The target is thioredoxin domain-containing protein 17 from Protostomia. The site spans a strand, helices and loops near its C-terminus, where hydrophobic side chains lie among acidic and basic ones.

Target sequence: MASNVSIEGFDQLKSTLEKYDKDKRIFVLFSGSKGKDGHSWCPDCVAAEKPIEEAVKSSLPSNGVFIECFVGDRASWKDTNCPFRTDSQTRLTDIPTLVEWGTPKRLVERELLDTETIKILFEED

The starting design, a helical minibinder of 68 residues: MSLEEAIRLAERKLGKEAVRELREELARKMGYEDVEEVLRMSEEDEEGAFRVRTFMKAFRRKLIKALQ

Here is the predicted structure of the unmutated complex.
């Protein structure tokens, strides 16, 4: 995705989120990390790539930052101690998950297969 | 156009059963068994309320498109 920030792991998530002023709307997509073939191990994440890219291109707000955050390989994600699952601010149970950071606005799994649904998140203040 | 107005116009054009099925089809497309499962999310927390509100807006968009 053009002009998007792409990061790997929980430490990078924390340091990246510190960069932005409170007047920014920060959107974080959590996905399974990419393997050697360049694709996520998570089939649902792969399926969501095009609808998400389309919605970002058409509807990301002008003060919006889109961050693609990879949560680790399949083994790391399945670990019950995975920080993306245990941290109170992420609390992930599913991937893909798209969150507007600092808000209750969260879309998960098959909701992210529908471009119009994703656009509603971006277009809603 | 409000969701209520879109529903009324779509029901007049397509019939109540067709409008109901559009809503159920959207719920299934998003991974839910039916609309009742979607609606129950609003009772859980603010994240659920957001997802229900978003579902209803997506439904409204489908109705407006069907009226064109």
């Amino acid at each position: 995705m053009a002009s998007n920030v792409s990061i790997e792991g929980f430490d990078q998530l924390k340091s990246t989120l510190e960069k932005y002023d409170k007047d920014k709307r920060i959107f974080v997509l959590f996905s399974g990390s990419k393997g050697k073939d360049g694709h996520s191990w998570c089939p649902d994440c792969v399926a969501a790539e095009k609808p998400i890219e389309e919605a970002v291109k058409s509807s990301l707000p002008s003060n919006g930052v889109f961050i693609e955050c990879f949560v680790g390989d399949r083994a790391s994600w399945k670990d019950t101690n995975c920080p993306f699952r245990t941290d109170s601010q992420t609390r992930l149970t599913d991937i893909p998950t798209l969150v507007e950071w600092g808000t209750p606005k969260r879309l998960v799994e098959r909701e992210l297969l529908d471009t119009e649904t994703i656009k509603i998140l971006f277009e809603e203040d | 156009m409000s969701l209520e107005e879109a529903i009324r116009l779509a029901e007049r054009k397509l019939g109540k059963e067709a409008v109901r099925e559009l809503r159920e089809e959207l719920a299934r497309k998003m991974g839910y068994e039916d609309v009742e499962e979607v609606l129950r999310m609003s009772e859980e927390d603010e994240e659920g309320a957001f997802r229900v509100r978003t579902f209803m807006k997506a439904f409204r968009r489908k109705l407006i498109k069907a009226l064109q």

All structures and binding outcomes here are computed rather than measured. Each round applies its replacements to the baseline, the best design so far. Residues numbered above 68 always belong to the target.

Round 1 makes K29D+F50Q, and the predicted effect is strongly negative. In the baseline, K29 on binder helix 2 forms a salt bridge with target D114, while F50 on helix 4 lies against K105, R106, L107 and L121. The variant cannot be placed reliably. Charge repulsion at position 29 and loss of the ring at 50 are both plausible causes.

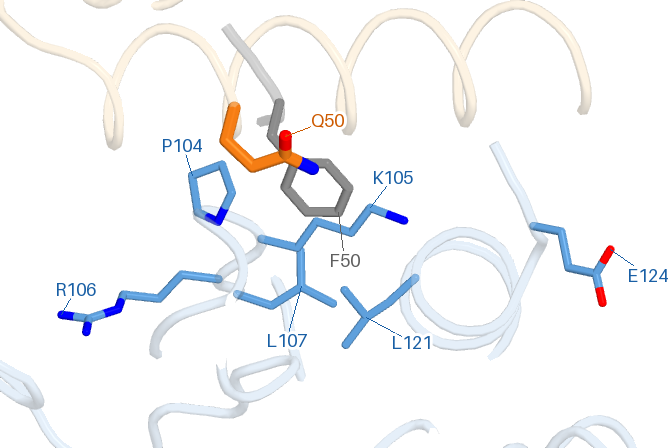
F50Q near target K105, R106, L107 and L121, with the old side chain gray, the new one orange and target residues blue. Throughout, dashed lines are the polar contacts of just the one model drawn; the discussion ignores those that don't recur across predictions.

With K29H+E46F+E47G in round 2, the modelled interface deteriorates sharply. H29 still touches target D114 and makes a backbone hydrogen bond with R110, but the salt bridge is gone. On helix 4, F46 reaches beyond P104 to R91 and R106, while G47 gives up the glutamate's salt bridges to those arginines. The added packing apparently cannot offset these losses, and glycine may also loosen the helix.

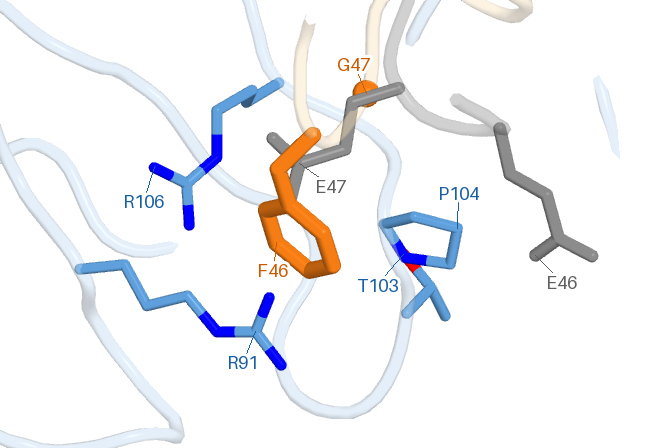
E47G and E46F beside target R91, P104 and R106.

Round 3, K29W+R53K+R61K, is predicted to be highly deleterious. No dependable binding mode emerges. Tryptophan removes the charge facing target D114. The lysines on helix 4 stay positive, but may not reproduce the salt bridges from R53 to E124 and from R61 to E116 and E123.

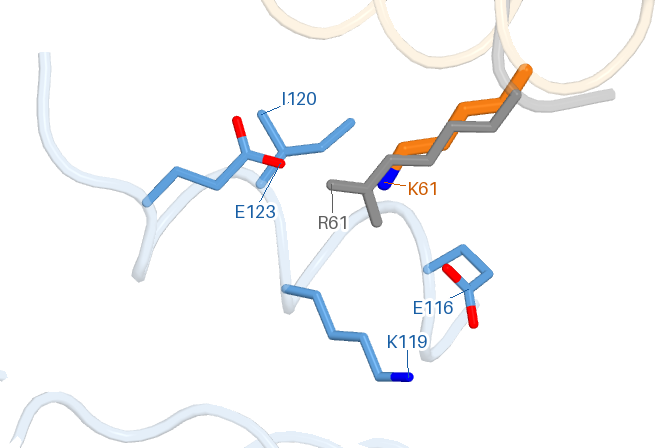
R61K with target E116, I120 and E123.

In round 4, K57G+A58Y+R61L has a large negative predicted effect. Binder K57 and R61 originally rest against target I120 and pair with nearby glutamates, while A58 only grazes T117 and I120. Removing both charges while adding a flexible glycine and a bulky ring may disrupt this part of helix 4, though the model is too uncertain to show how.

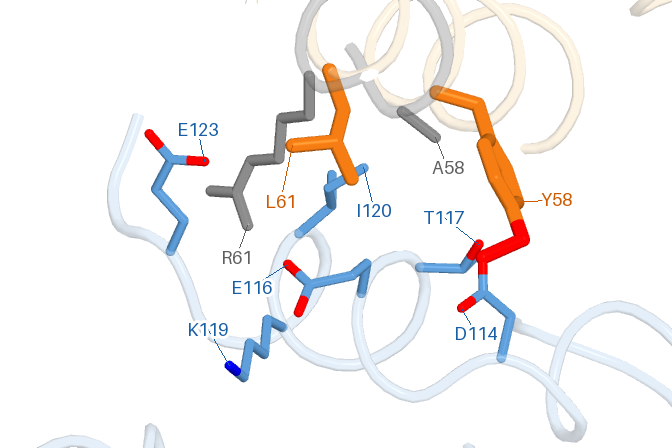
R61L and A58Y near target E116, T117, I120 and E123.

Round 5 tries R51E+R61L, and the modelled interface deteriorates severely. The binder has no convincing placement. R51E puts an acid on helix 4 where arginine paired with target E111, and leucine cannot keep the salt bridges of R61. Both probably weaken the match to this acidic surface.

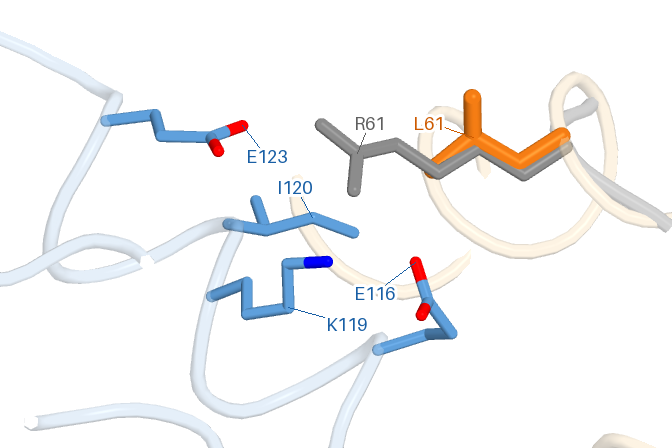
R61L beside target E116, I120 and E123.

Round 6 brings E47S+F50Y, which is predicted to be beneficial. Binder S47 exchanges the salt bridges to target R91 and R106 for a hydrogen bond to the P104 backbone, while still touching R106. Y50 keeps a ring against K105 and L121, though no longer against R106 and L107. The salt bridges at 47 thus appear dispensable, but neither replacement can take sole credit. Both enter the baseline.

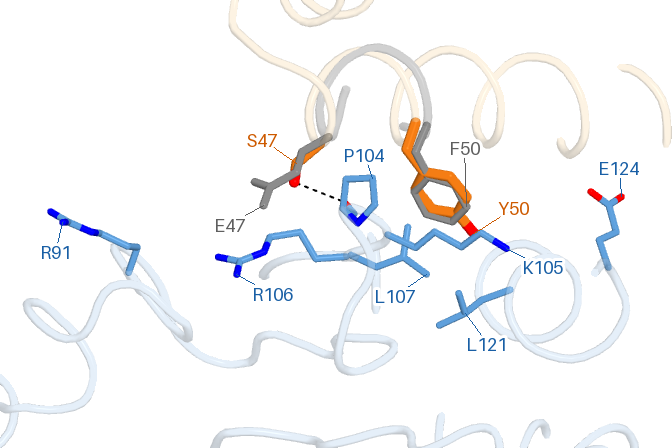
F50Y and E47S among target R91, P104, K105, R106 and L121.

For G31S+Y50V in round 7, the predicted effect is strongly negative. No reliable complex results. Valine is probably too short to span target K105 and L121 as tyrosine does. Binder G31 hardly meets R110, but its loop may need the flexibility of glycine.

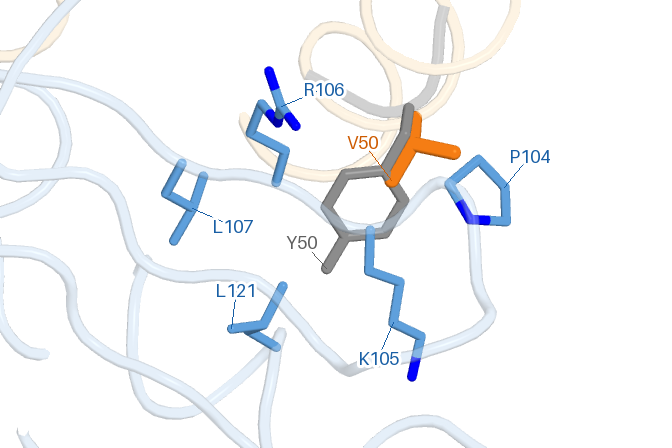
Y50V facing target K105, L107 and L121.

Round 8 changes the same positions with G31M+Y50E and is predicted to be highly deleterious. Placement is again uncertain. Glutamate would bring a charge toward hydrophobic target L121 in place of a ring, and methionine may strain the binder loop.

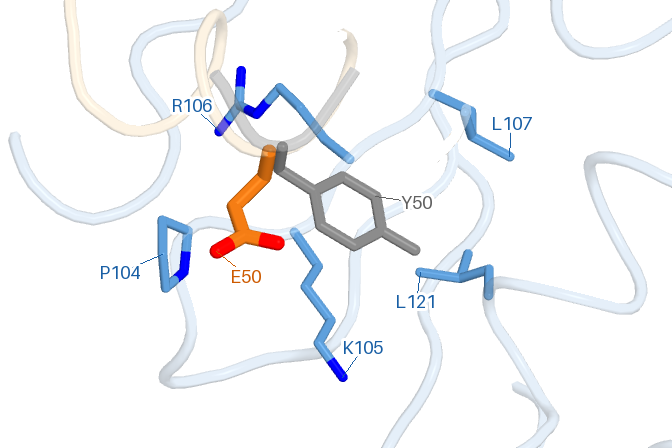
Y50E near target K105, L107 and L121.

Under M30A+E46P+R51E in round 9, the modelled interface deteriorates greatly. Binder A30 loses the methionine's contacts with target E111, D114 and T117. P46 leaves P104, and neighbouring S47 loses its hydrogen bond. E51 lies against L107 and E111, so like charges replace a salt bridge. New packing by Y50 and T54 on L107 does not appear to compensate.

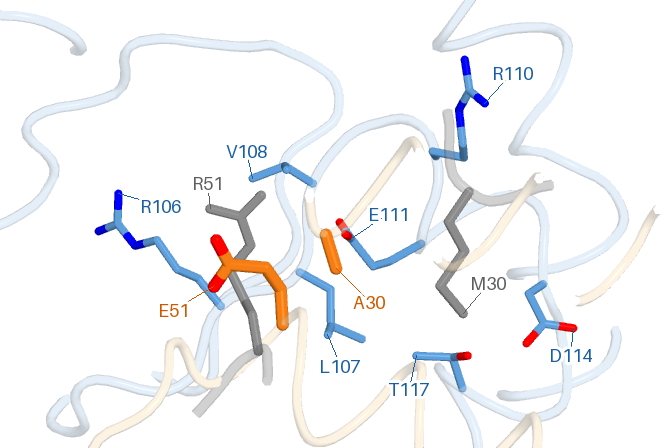
R51E and M30A with target L107, E111, D114 and T117.

Round 10, Y50W+K57R, is predicted to be neutral. The larger ring keeps target K105 and L121, adds L107 and hydrogen-bonds to E124. R57 preserves the contact with I120 and the salt bridge to E124. Any gain may be cancelled by lost packing of S47 on R106 and of R51 on E111. The baseline stays unchanged.

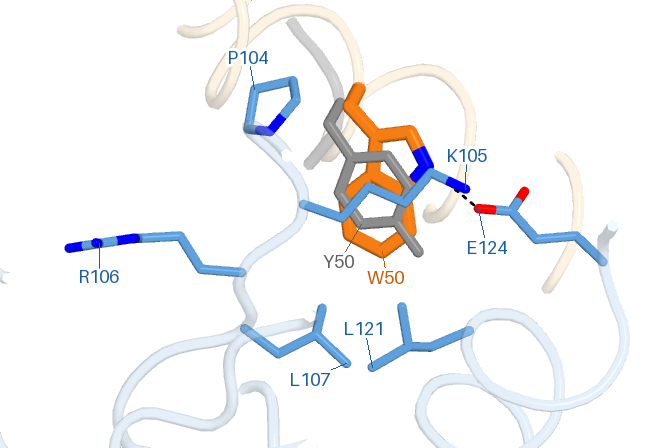
Y50W among target K105, L107, L121 and E124.

In round 11, the predicted effect of M41N+Y50E is large and negative. M41, on binder helix 3, only brushes target E111, and the variant has no trustworthy placement. Because Y50E also appears in round 8, losing the ring against K105 and L121 is the likelier cause, though it is never tested alone.

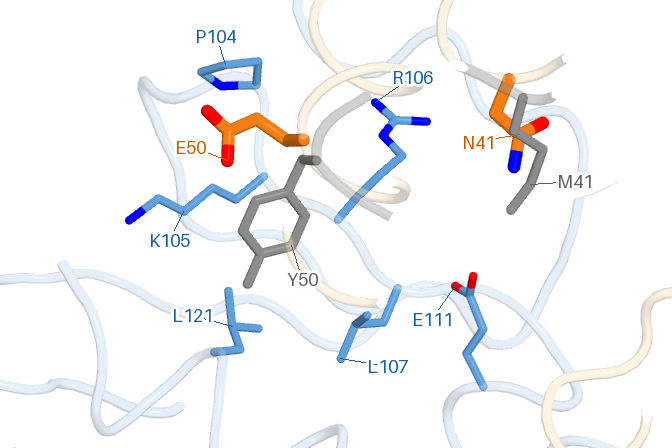
Y50E and M41N with target K105, E111 and L121.

Round 12 introduces K57F+A58Y, and the modelled interface deteriorates. F57 leaves target I120 and the E124 salt bridge for K105 and D125. Y58 contacts L107, T117 and I120 and hydrogen-bonds to the backbone of T117 and L121. The binder shifts, perhaps to accommodate the rings, and E46 and S47 lose their hold on P104. Local gains can evidently come at a cost elsewhere.

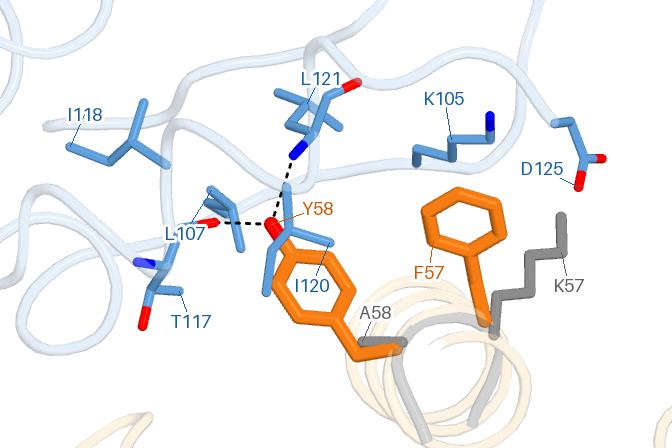
A58Y and K57F near target K105, T117, I120 and D125, with the old binder laid onto the new pose.

Round 13 combines Y50W+R51E+K57R and is predicted to be severely deleterious. The complex cannot be modelled with confidence. Only R51E separates this variant from the neutral one in round 10, which assigns the damage to that replacement. Repulsion from target E111, formerly its salt-bridge partner, is the likely reason.

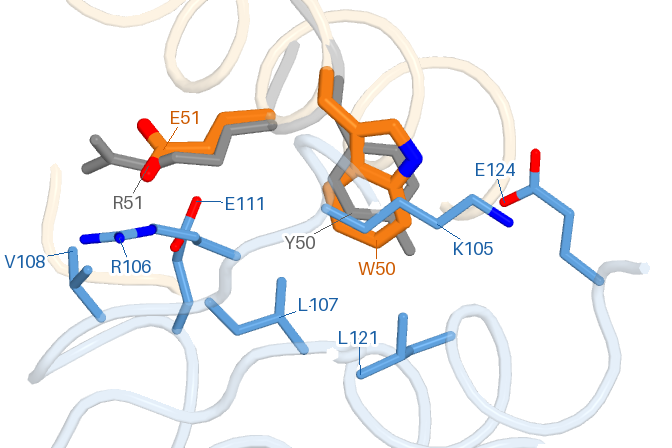
Y50W and R51E beside target K105, L107, E111 and L121.

With M30L+T54V in round 14, the modelled interface improves. On helix 2, L30 keeps target E111 but releases D114 and T117. On helix 4, V54 swaps a hydroxyl for a methyl and touches L107 as well as I120, which plausibly suits these hydrophobic neighbours. K29 gains packing on D114, while the salt bridges from K57 to E124 and from R61 to E116 disappear. Both replacements are carried forward, their separate contributions unknown.

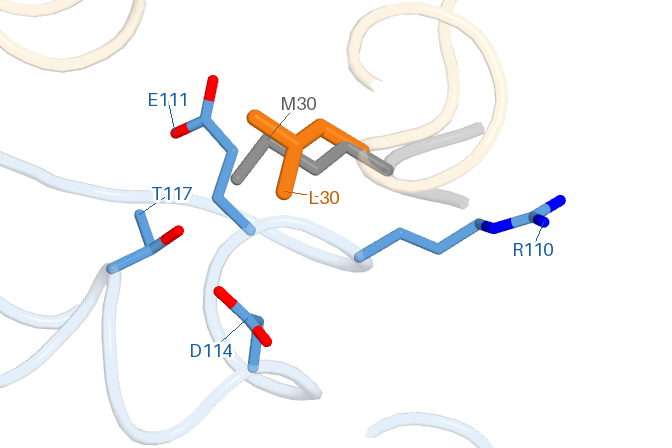
M30L near target E111, D114 and T117.

Round 15 makes L9E+R23M+G48K, and the predicted effect is positive. These positions, on binder helices 1, 2 and 4, have no consistent target contact before or after, and Y32 loses its packing on target E111. The contacts do not explain the gain, although replacing a glycine might steady helix 4. All three join the baseline.

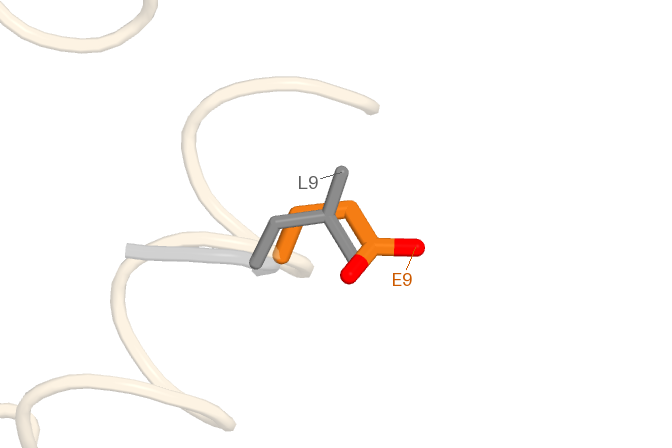
L9E on the binder, with no target residue close enough to draw.

Round 16, K29R+R51K, is predicted to be deleterious. R29 trades the salt bridge with target D114 for a backbone hydrogen bond with R110. K51 still pairs with E111 and adds a hydrogen bond to the R106 backbone, but S47 loses R106 and V54 loses L107. Since both charges are conserved, side-chain shape seems to matter too.

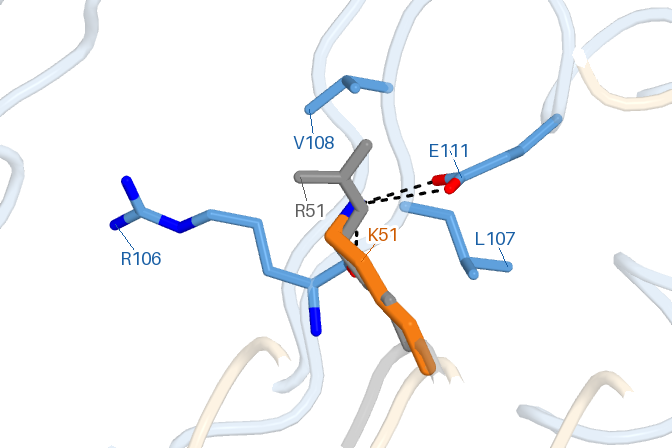
R51K beside target R106, L107 and E111.

In round 17, Y32L+Y50I has a strongly negative predicted effect. In the binder loop, L32 cannot make the tyrosine's hydrogen bond to target E111. The binder shifts, taking position 50 from K105 and L121 to R110 and E111 and separating K29 from D114. Either tyrosine, or both, may help set its orientation.

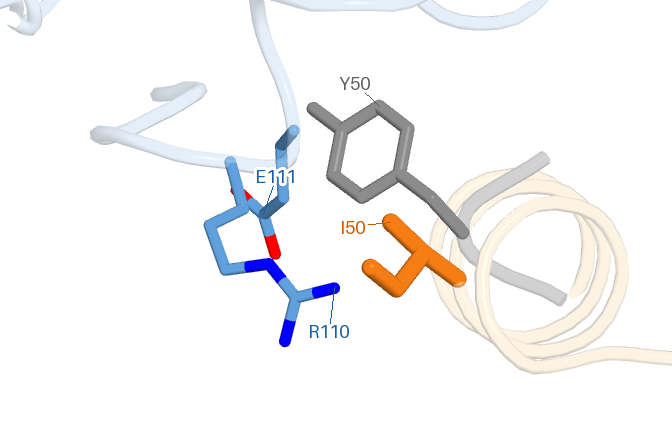
Y50I near target R110 and E111, with the old binder laid onto the new pose.

The best design comes from round 15 and carries L9E+R23M+M30L+E47S+G48K+F50Y+T54V. Its interface is confidently modelled, and its predicted improvement over the start is large.

Final sequence: MSLEEAIREAERKLGKEAVRELMEELARKLGYEDVEEVLRMSEEDESKAYRVRVFMKAFRRKLIKALQ

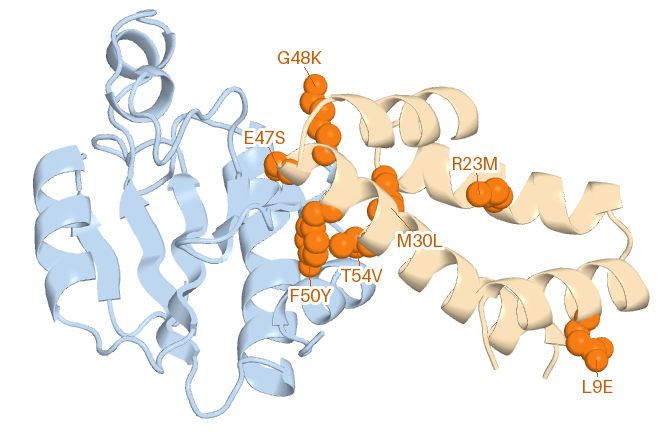
The final complex, with the target pale blue, the binder pale orange and side chains that differ from the start as orange spheres.

Against this target, the predictions favor an interface carried by binder helix 4, supported by helix 2 and the following loop. Position 50 prefers an aromatic ring against target K105 and L121: tyrosine is retained, and phenylalanine and tryptophan appear compatible. Position 51 favors arginine opposite E111, and position 29 lysine opposite D114. The best model also has serine at 47 bonding to the P104 backbone, a small hydrophobic valine at 54 against L107 and I120, and L30 and Y32 at E111. K57 and R61 lie against I120, with R61 paired to E123. Most of these preferences rest on combined replacements.

The clearest thing to avoid is an acid at 51. The predictions also disfavor combinations that remove the ring at 50, replace K29, strip the charge from 61, or put bulky rings at both 57 and 58.